Biochemist: What surface of the target does the binder cover?

Structural biologist: A mostly helical face of Ycf3, a photosystem I assembly protein, with aromatic and aliphatic side chains bordered by polar ones. All structures and outcomes here are computed predictions rather than measurements.

Biochemist: Here is the target: MPRSQKNDNFIDKTFTVVADIILKVLPTTVREKAAFSYYRDGMSAQAEGEYAEALQNYYEAMRLEIDPYDRSYILYNIGLIHTSNGEHGKALEYYYQAIERNPSLPQALNNIAVIYHYRGEQAIEEGNIATSEILFNQAASYWKQAIRLAPNSYIEAQNWLKITGRIEDNINL

And the starting 64-residue minibinder, our first working design: MEEPTSSEETKRQLYKQANELFIAYLKRKVKKRLAEVEDDDDDDDDDEIELLEFLIAVLSFISP

This is the structural model for those sequences.
Amino acid sequence: MPRSQKNDNFIDKTFTVVADIILKVLPTTVREKAAFSYYRDGMSAQAEGEYAEALQNYYEAMRLEIDPYDRSYILYNIGLIHTSNGEHGKALEYYYQAIERNPSLPQALNNIAVIYHYRGEQAIEEGNIATSEILFNQAASYWKQAIRLAPNSYIEAQNWLKITGRIEDNINL
Amino acid sequence: MEEPTSSEETKRQLYKQANELFIAYLKRKVKKRLAEVEDDDDDDDDDEIELLEFLIAVLSFISP
């Protein structure tokens, strides 16, 4: 990884120091300390663009993390790496696992919606209009869920829903 | 100067998303510990409570 990028981010350095303090202060089990350390190391590797190393660390963190809610954050990060690699099917698998464990994770819902929206656009470019409508409706469904959890966020998605006539009254279906 | 590629901006945005969730993870761990310590009537815990509350405040400032 380029060394100059590693040292220029003040927020990332402050964040790393705080994480180190938390690891030293919390009276956690050996297993929980290991899960935390793997998660932190995965974050560091992801920041450097070392995605294979990041995944290895995240897999260990996920296996060791006993709290299913906390596990959802790790699953989300694994999904992000697969998104970065263009592996959208894999990314969806991990985002689904994250919301299964934590249904109140609008970030995962939004990223699922973004993938379905991208696929809808690809279907239009291929001339498959019926397929694009199915995919856009899936994107809308996930965006509505994310917006319900975070009503002041995802402004571009809210605008897209309004412009395309995919309004929020469809939540019970 | 050459414009950053969409790939570089995409990686930056995805890392920002990962960072947001890691901060939420840290907050949750600290809040769980604070709840455990508050249930204990040991006077030595007051310094730990203050530190844990400070850490939550710092994490909240970093990720508003």
């Amino acid at each position: 990884m380029p060394r100059s990028q590693k040292n220029d981010n003040f927020i990332d350095k402050t964040f790393t120091v705080v994480a180190d303090i938390i690891l030293k202060v919390l009276p956690t089990t050996v297993r929980e300390k290991a899960a935390f350390s793997y998660y932190r190391d995965g974050m560091s590797a992801q920041a450097e663009g070392e995605y294979a190393e990041a995944l290895q660390n995240y897999y260990e963190a996920m296996r060791l993390e006993i709290d299913p809610y906390d596990r959802s954050y790790i699953l989300y990060n694994i999904g992000l790496i697969h998104t970065s690699n263009g592996e959208h099917g894999k990314a969806l698998e991990y985002y689904y696992q994250a919301i299964e464990r934590n249904p109140s994770l609008p970030q995962a819902l939004n990223n699922i919606a973004v993938i379905y929206h991208y696929r809808g656009e690809q279907a239009i470019e291929e001339g498959n209009i019926a397929t694009s409508e199915i995919l856009f409706n899936q994107a809308a469904s996930y965006w509505k869920q994310a917006i319900r959890l975070a009503p002041n966020s995802y402004i571009e998605a809210q605008n897209w829903l309004k412009i395309t006539g995919r309004i929020e009254d469809n939540i019970n279906l | 100067m050459e414009e950053p590629t969409s790939s570089e901006e995409t990686k930056r945005q995805l890392y920002k998303q990962a960072n947001e969730l890691f901060i939420a993870y840290l907050k949750r761990k600290v809040k769980k510990r604070l709840a455990e310590v508050e249930d204990d009537d040991d006077d030595d815990d007051d310094d730990e409570i203050e530190l844990l509350e400070f850490l939550i405040a710092v994490l909240s400032f970093i990720s508003p």

Do the binder substitutions p.Leu21Pro and p.Arg28Ala together make it stronger or weaker?

Structural biologist: Weaker, by prediction. Both sit in the binder's first helix. Leu21 lies against target Tyr73, Tyr76, Leu105 and Gln107; proline loses Leu105 and may strain the helix. Ala28 gives up arginine's salt bridges to target Asp67 and Asp70. Either could be responsible.

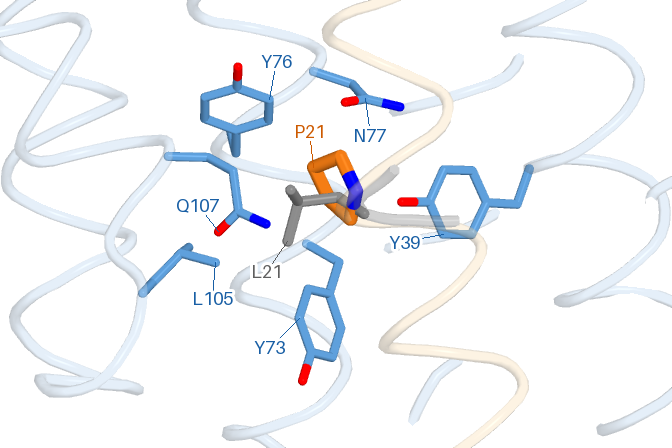
The p.Leu21Pro site near target Tyr73, Tyr76 and Leu105, with the old side chain gray, the new one orange and target residues blue. Only one of the repeated predictions is pictured each time, with dashes for its possible hydrogen bonds; the text counts only contacts that most of the models share.

Biochemist: Is the candidate with p.Asn19His and p.Ala24Val predicted to bind more strongly?

Structural biologist: No, it appears comparable. In the first helix, His19 keeps asparagine's contacts with target Phe15 and Met43, and Val24 meets target Tyr73 as alanine does. Neither finds a new partner.

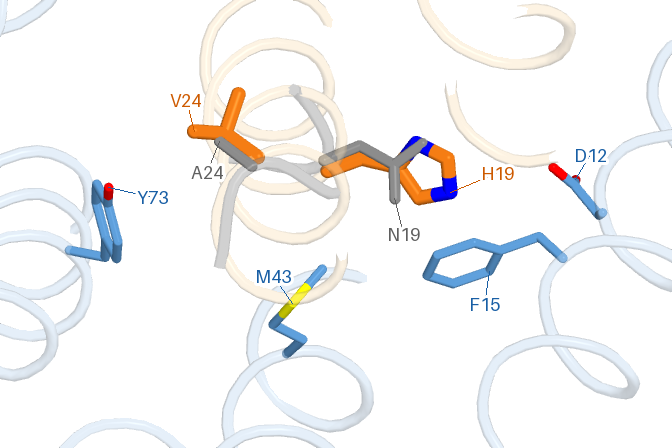
The p.Asn19His and p.Ala24Val sites with target Phe15, Met43 and Tyr73.

Biochemist: Does p.Leu14Gln with p.Ile23Trp outperform the working design?

Structural biologist: Predicted performance is on par. Leu14 rests against target Thr83 and Ser84, whereas glutamine hydrogen-bonds to target Gln46, Ser84 and the Leu80 backbone. Trp23 keeps target Phe15 and adds Val18. Contacts lost elsewhere, including binder Lys11 with target Tyr51, may offset these gains.

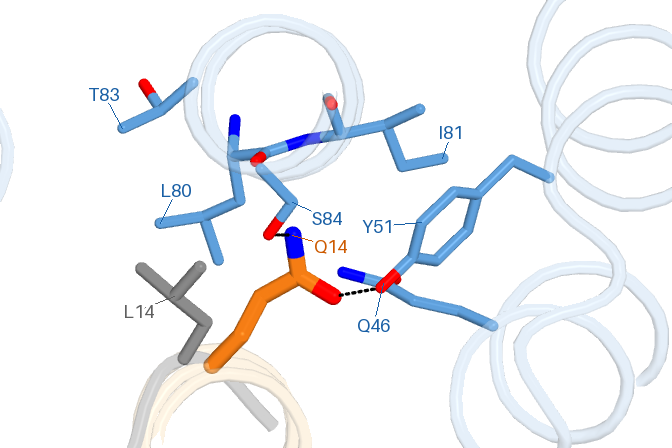
The p.Leu14Gln site with target Gln46, Leu80 and Ser84.

Biochemist: What's the verdict on p.Leu21Asp?

Structural biologist: Very unfavourable, with far weaker predicted binding. The binder can no longer be placed reliably, so its contacts are unknown. Burying a charge among the target tyrosines that surround leucine is probably costly.

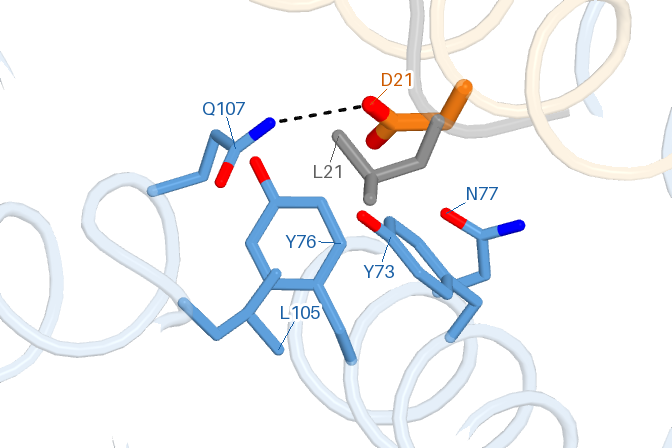
The p.Leu21Asp site with target Tyr73, Tyr76 and Leu105.

Biochemist: Suppose we swap in p.Lys11Ile and p.Arg28Lys. Is that an upgrade?

Structural biologist: No, a predicted downgrade. Ile11 only grazes target Tyr51, which lysine lies against. Lys28 retains the salt bridges but loses target Tyr69. Nearby, binder Tyr25 and Lys29 lose their polar bonds to target Glu65, and binder Lys32 its bridge to target Asp67. Arginine's broader head may organise this network, though the substitutions aren't separated.

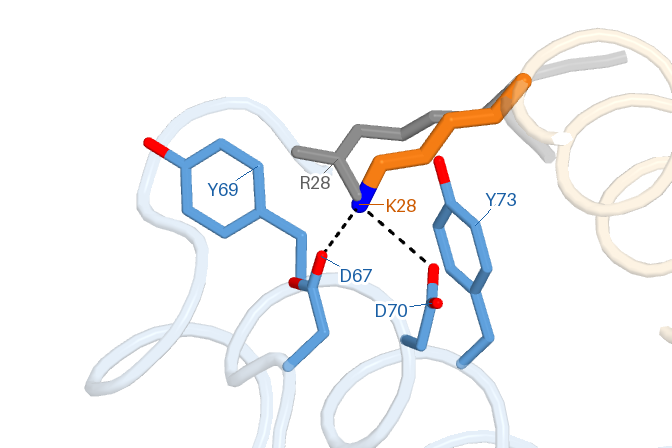
The p.Arg28Lys site with target Asp67, Tyr69 and Asp70.

Biochemist: Is the p.Tyr15Thr candidate stronger or weaker?

Structural biologist: Neither, it's predicted to be about level. The binder's tyrosine covers target Met43, Gln46 and Ala47, while threonine reaches only Ala47. The ring seems dispensable.

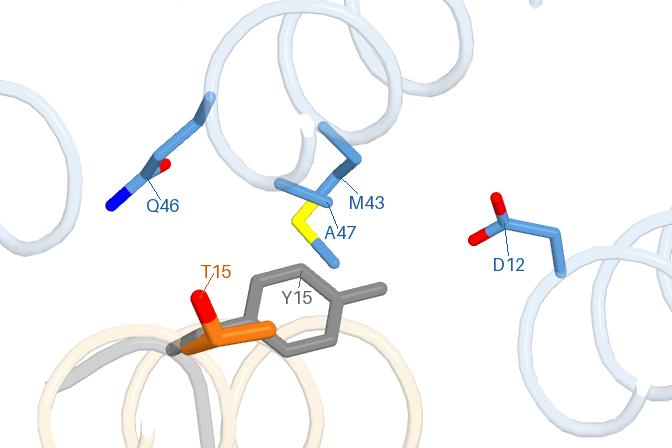
The p.Tyr15Thr site with target Met43, Gln46 and Ala47.

Biochemist: Is p.Ala24Met predicted to strengthen binding?

Structural biologist: Yes, and it becomes the working design. The partner is still target Tyr73, so no new contact explains the gain. Perhaps long, flexible methionine covers that ring better than alanine or valine can.

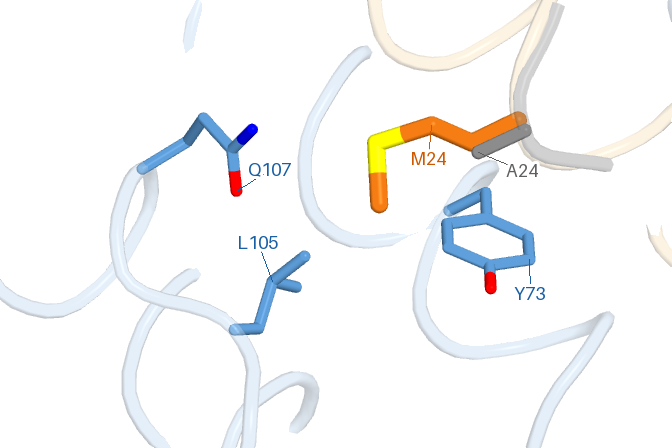
The p.Ala24Met site with target Tyr73, Leu105 and Gln107.

Biochemist: Would it be fair to say p.Ala18Gly with p.Phe61Leu outperforms that?

Structural biologist: No, they're on par in the predictions. Gly18 only brushes target Met43, which alanine sits against. Position 61, in the binder's second helix, has no lasting target contact with either side chain, so little seems at stake.

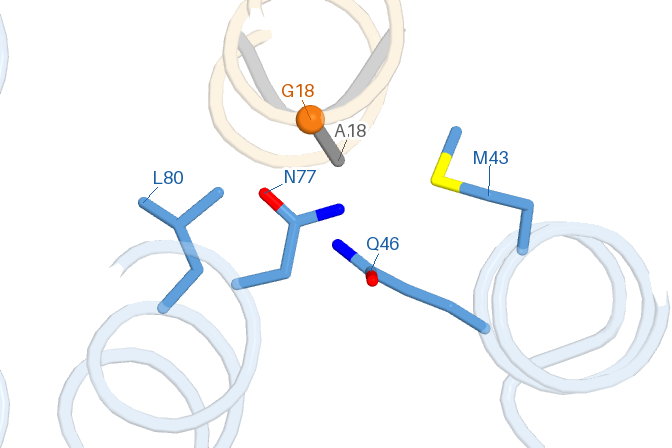
The p.Ala18Gly site with target Met43, Asn77 and Leu80.

Biochemist: What's the verdict on p.Phe22Met with p.Leu26Met?

Structural biologist: Favourable: predicted binding improves, and both join the working design. Met22 keeps phenylalanine's contacts with target Phe15, Tyr39, Arg40 and Met43, and adds Phe36. Met26 retains leucine's partners, target Phe15, Ala19, Ile22 and Phe36. The backbone of binder Ala18 also gains a hydrogen bond to target Asn77. Flexible side chains may settle better into this hydrophobic patch, though neither can be credited alone.

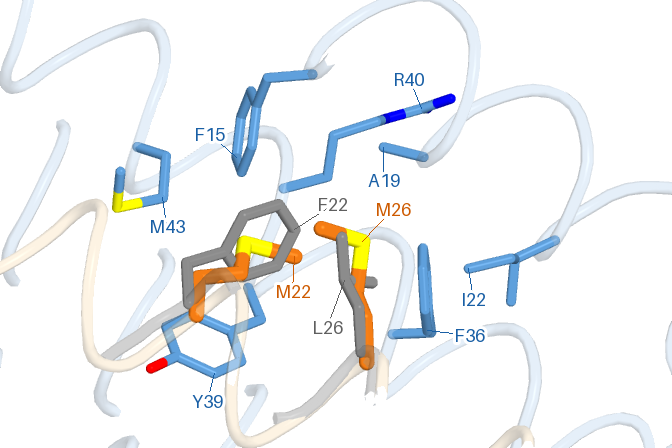
The p.Phe22Met and p.Leu26Met sites with target Phe15, Ile22, Phe36 and Tyr39.

Biochemist: Would swapping in p.Ile23Ala be an upgrade?

Structural biologist: No, it's modelled as a downgrade. Alanine still meets target Phe15, but presumably covers less of it than isoleucine or the earlier tryptophan. The backbone bond to target Asn77 also disappears.

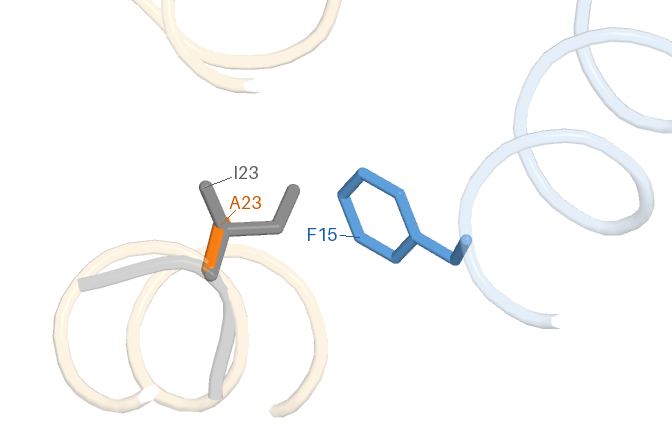
The p.Ile23Ala site with target Phe15.

Biochemist: Stronger or weaker with p.Met22Ile?

Structural biologist: Neither, by prediction. Isoleucine loses target Phe36 but keeps methionine's other partners. So a branched hydrophobic residue also serves, and reaching Phe36 from here seems optional.

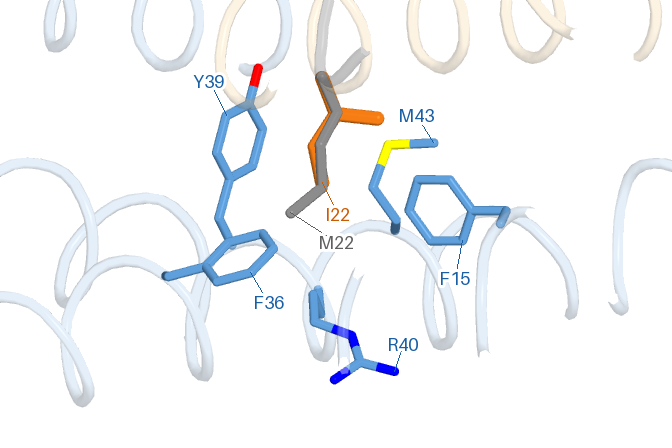
The p.Met22Ile site with target Phe15, Phe36, Tyr39 and Met43.

Biochemist: Are p.Leu21Val and p.Lys32Ala together expected to bind more strongly?

Structural biologist: No, they appear comparable. Valine loses target Leu105 but stays against the tyrosines, and Ala32 drops lysine's bridges to target Asp67 and Asp70. Proline also loses Leu105, so the first candidate's setback more likely reflects helix strain or the missing binder Arg28.

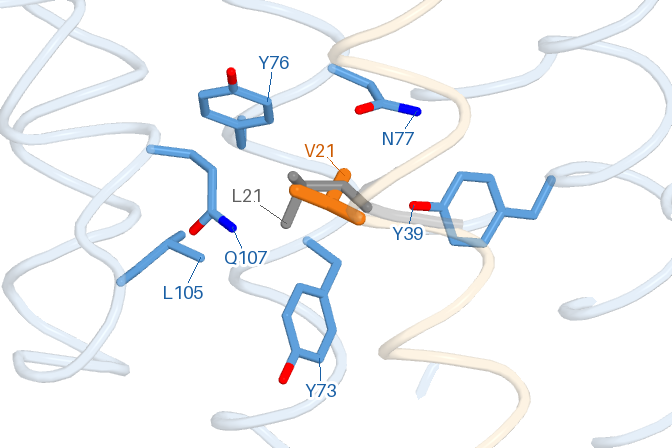
The p.Leu21Val site with target Tyr73, Tyr76 and Leu105.

Biochemist: Does p.Leu55Ile with p.Ile62Asn outperform the working design?

Structural biologist: It's predicted to underperform. In the second helix, position 55 shifts from target Ile21 to Ile22. Ile62 lies against target Thr14 and Phe15, whereas polar asparagine only skims that area. Binder Val58 also loses target Val18. Poorer hydrophobic coverage is plausible, with either substitution contributing.

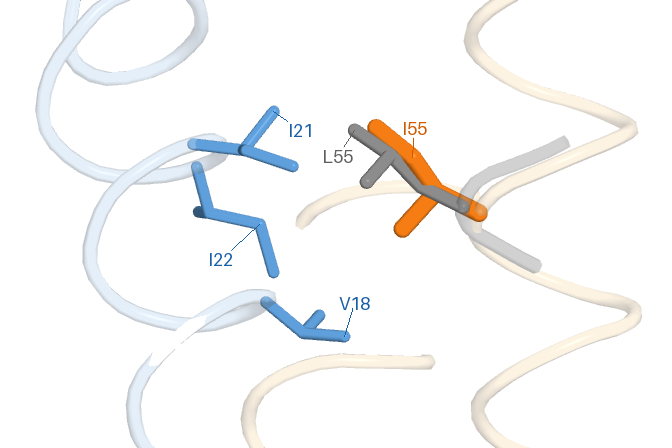
The p.Leu55Ile site with target Val18, Ile21 and Ile22.

Biochemist: And the verdict on p.Gln17Met with p.Asn19Arg?

Structural biologist: Favourable in the predictions, so both enter the working design. Met17 gives up glutamine's hydrogen bonds to target Tyr76 and Asn111 but stays against Leu80. Arg19 keeps target Phe15, adds Ile11 and forms a salt bridge with Asp12, which neither asparagine nor histidine makes. That bridge is a tempting explanation, but methionine may help too.

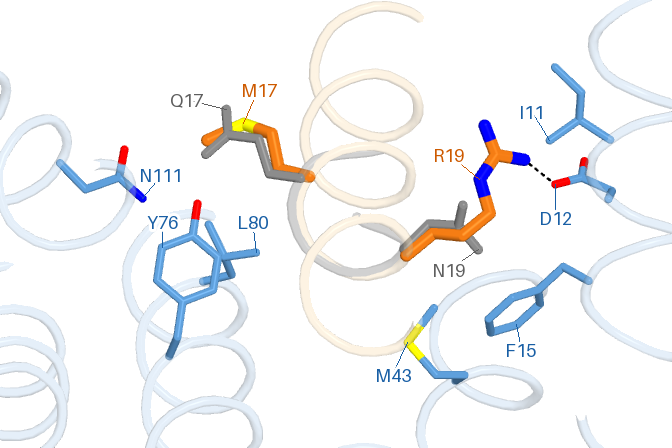
The p.Asn19Arg and p.Gln17Met sites with target Ile11, Asp12, Phe15 and Leu80.

Biochemist: Suppose we introduce p.Met1Asn. An upgrade?

Structural biologist: More of a wash, by prediction. Neither residue engages the target persistently from the binder's N-terminal loop.

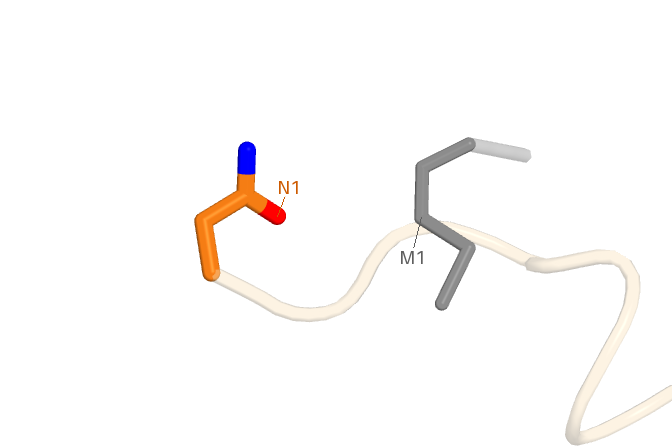
The p.Met1Asn site, with the old binder laid onto the new pose and no target residue close enough to draw.

Biochemist: Is the p.Phe61Trp candidate stronger or weaker?

Structural biologist: Neither, it's computed to be about equal. Tryptophan rests on target Phe10, which phenylalanine only grazes, but the added contact apparently counts for little.

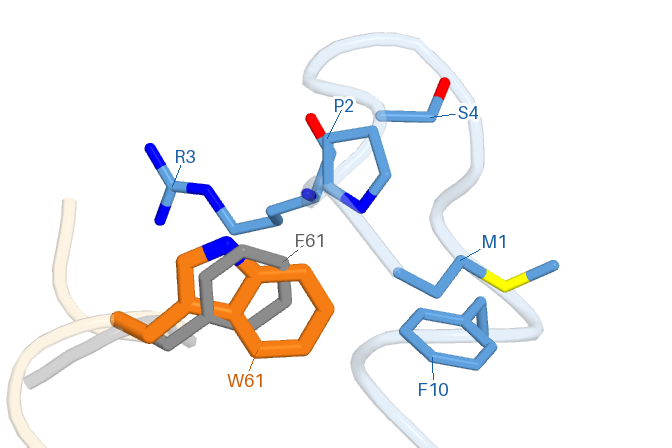
The p.Phe61Trp site with target Phe10 and the target's N-terminal residues.

Biochemist: Is p.Arg19Asp with p.Leu52Phe predicted to bind more strongly?

Structural biologist: No, far more weakly. Asp19 replaces the salt bridge with a negative charge beside target Asp12, and binder Ala18 loses its bond to target Asn77. Phe52, in the second helix, makes fuller contact with target Leu26 than leucine does. Repulsion is the likelier cause, though it isn't isolated.

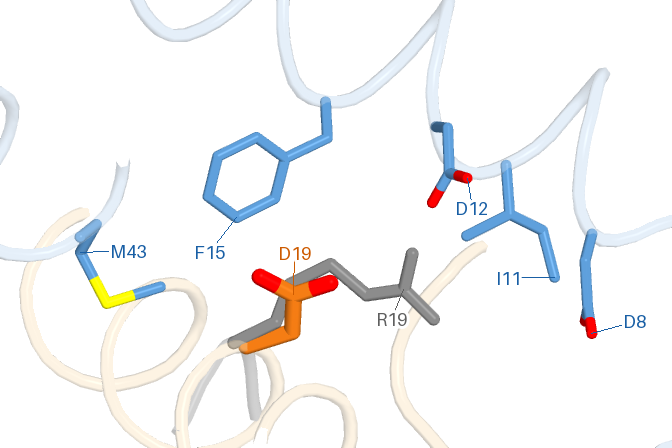
The p.Arg19Asp site with target Ile11, Asp12 and Phe15.

Biochemist: Which design comes out best overall?

Structural biologist: The one carrying p.Gln17Met, p.Asn19Arg, p.Phe22Met, p.Ala24Met and p.Leu26Met. It's predicted to bind far better than the start, with a confidently modelled interface.

Its sequence is: MEEPTSSEETKRQLYKMARELMIMYMKRKVKKRLAEVEDDDDDDDDDEIELLEFLIAVLSFISP

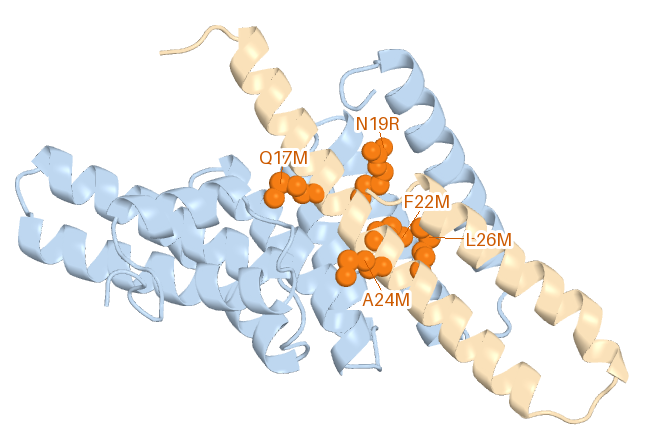
The final complex, with the target pale blue, the binder pale orange and side chains that differ from the start as orange spheres.

Biochemist: So what does this target want from a binder?

Structural biologist: The predictions favour a hydrophobic first helix with complementary charges at its edges. Binder position 21 takes leucine or valine against the target's tyrosines, and 24 prefers methionine on target Tyr73. Around target Phe15, they favour methionine or isoleucine at binder 22, methionine at 26 and something bulkier than alanine at 23.

Judging from paired substitutions, they also favour binder Arg19 facing target Asp12, alongside binder Met17, and binder Arg28 facing target Asp67 and Asp70. Binder Leu55 and Ile62 are worth retaining in the second helix, while positions 1, 15 and 61 look tolerant. Above all, avoid aspartate at binder 21, and probably also at 19; proline within the contact helix is suspect too.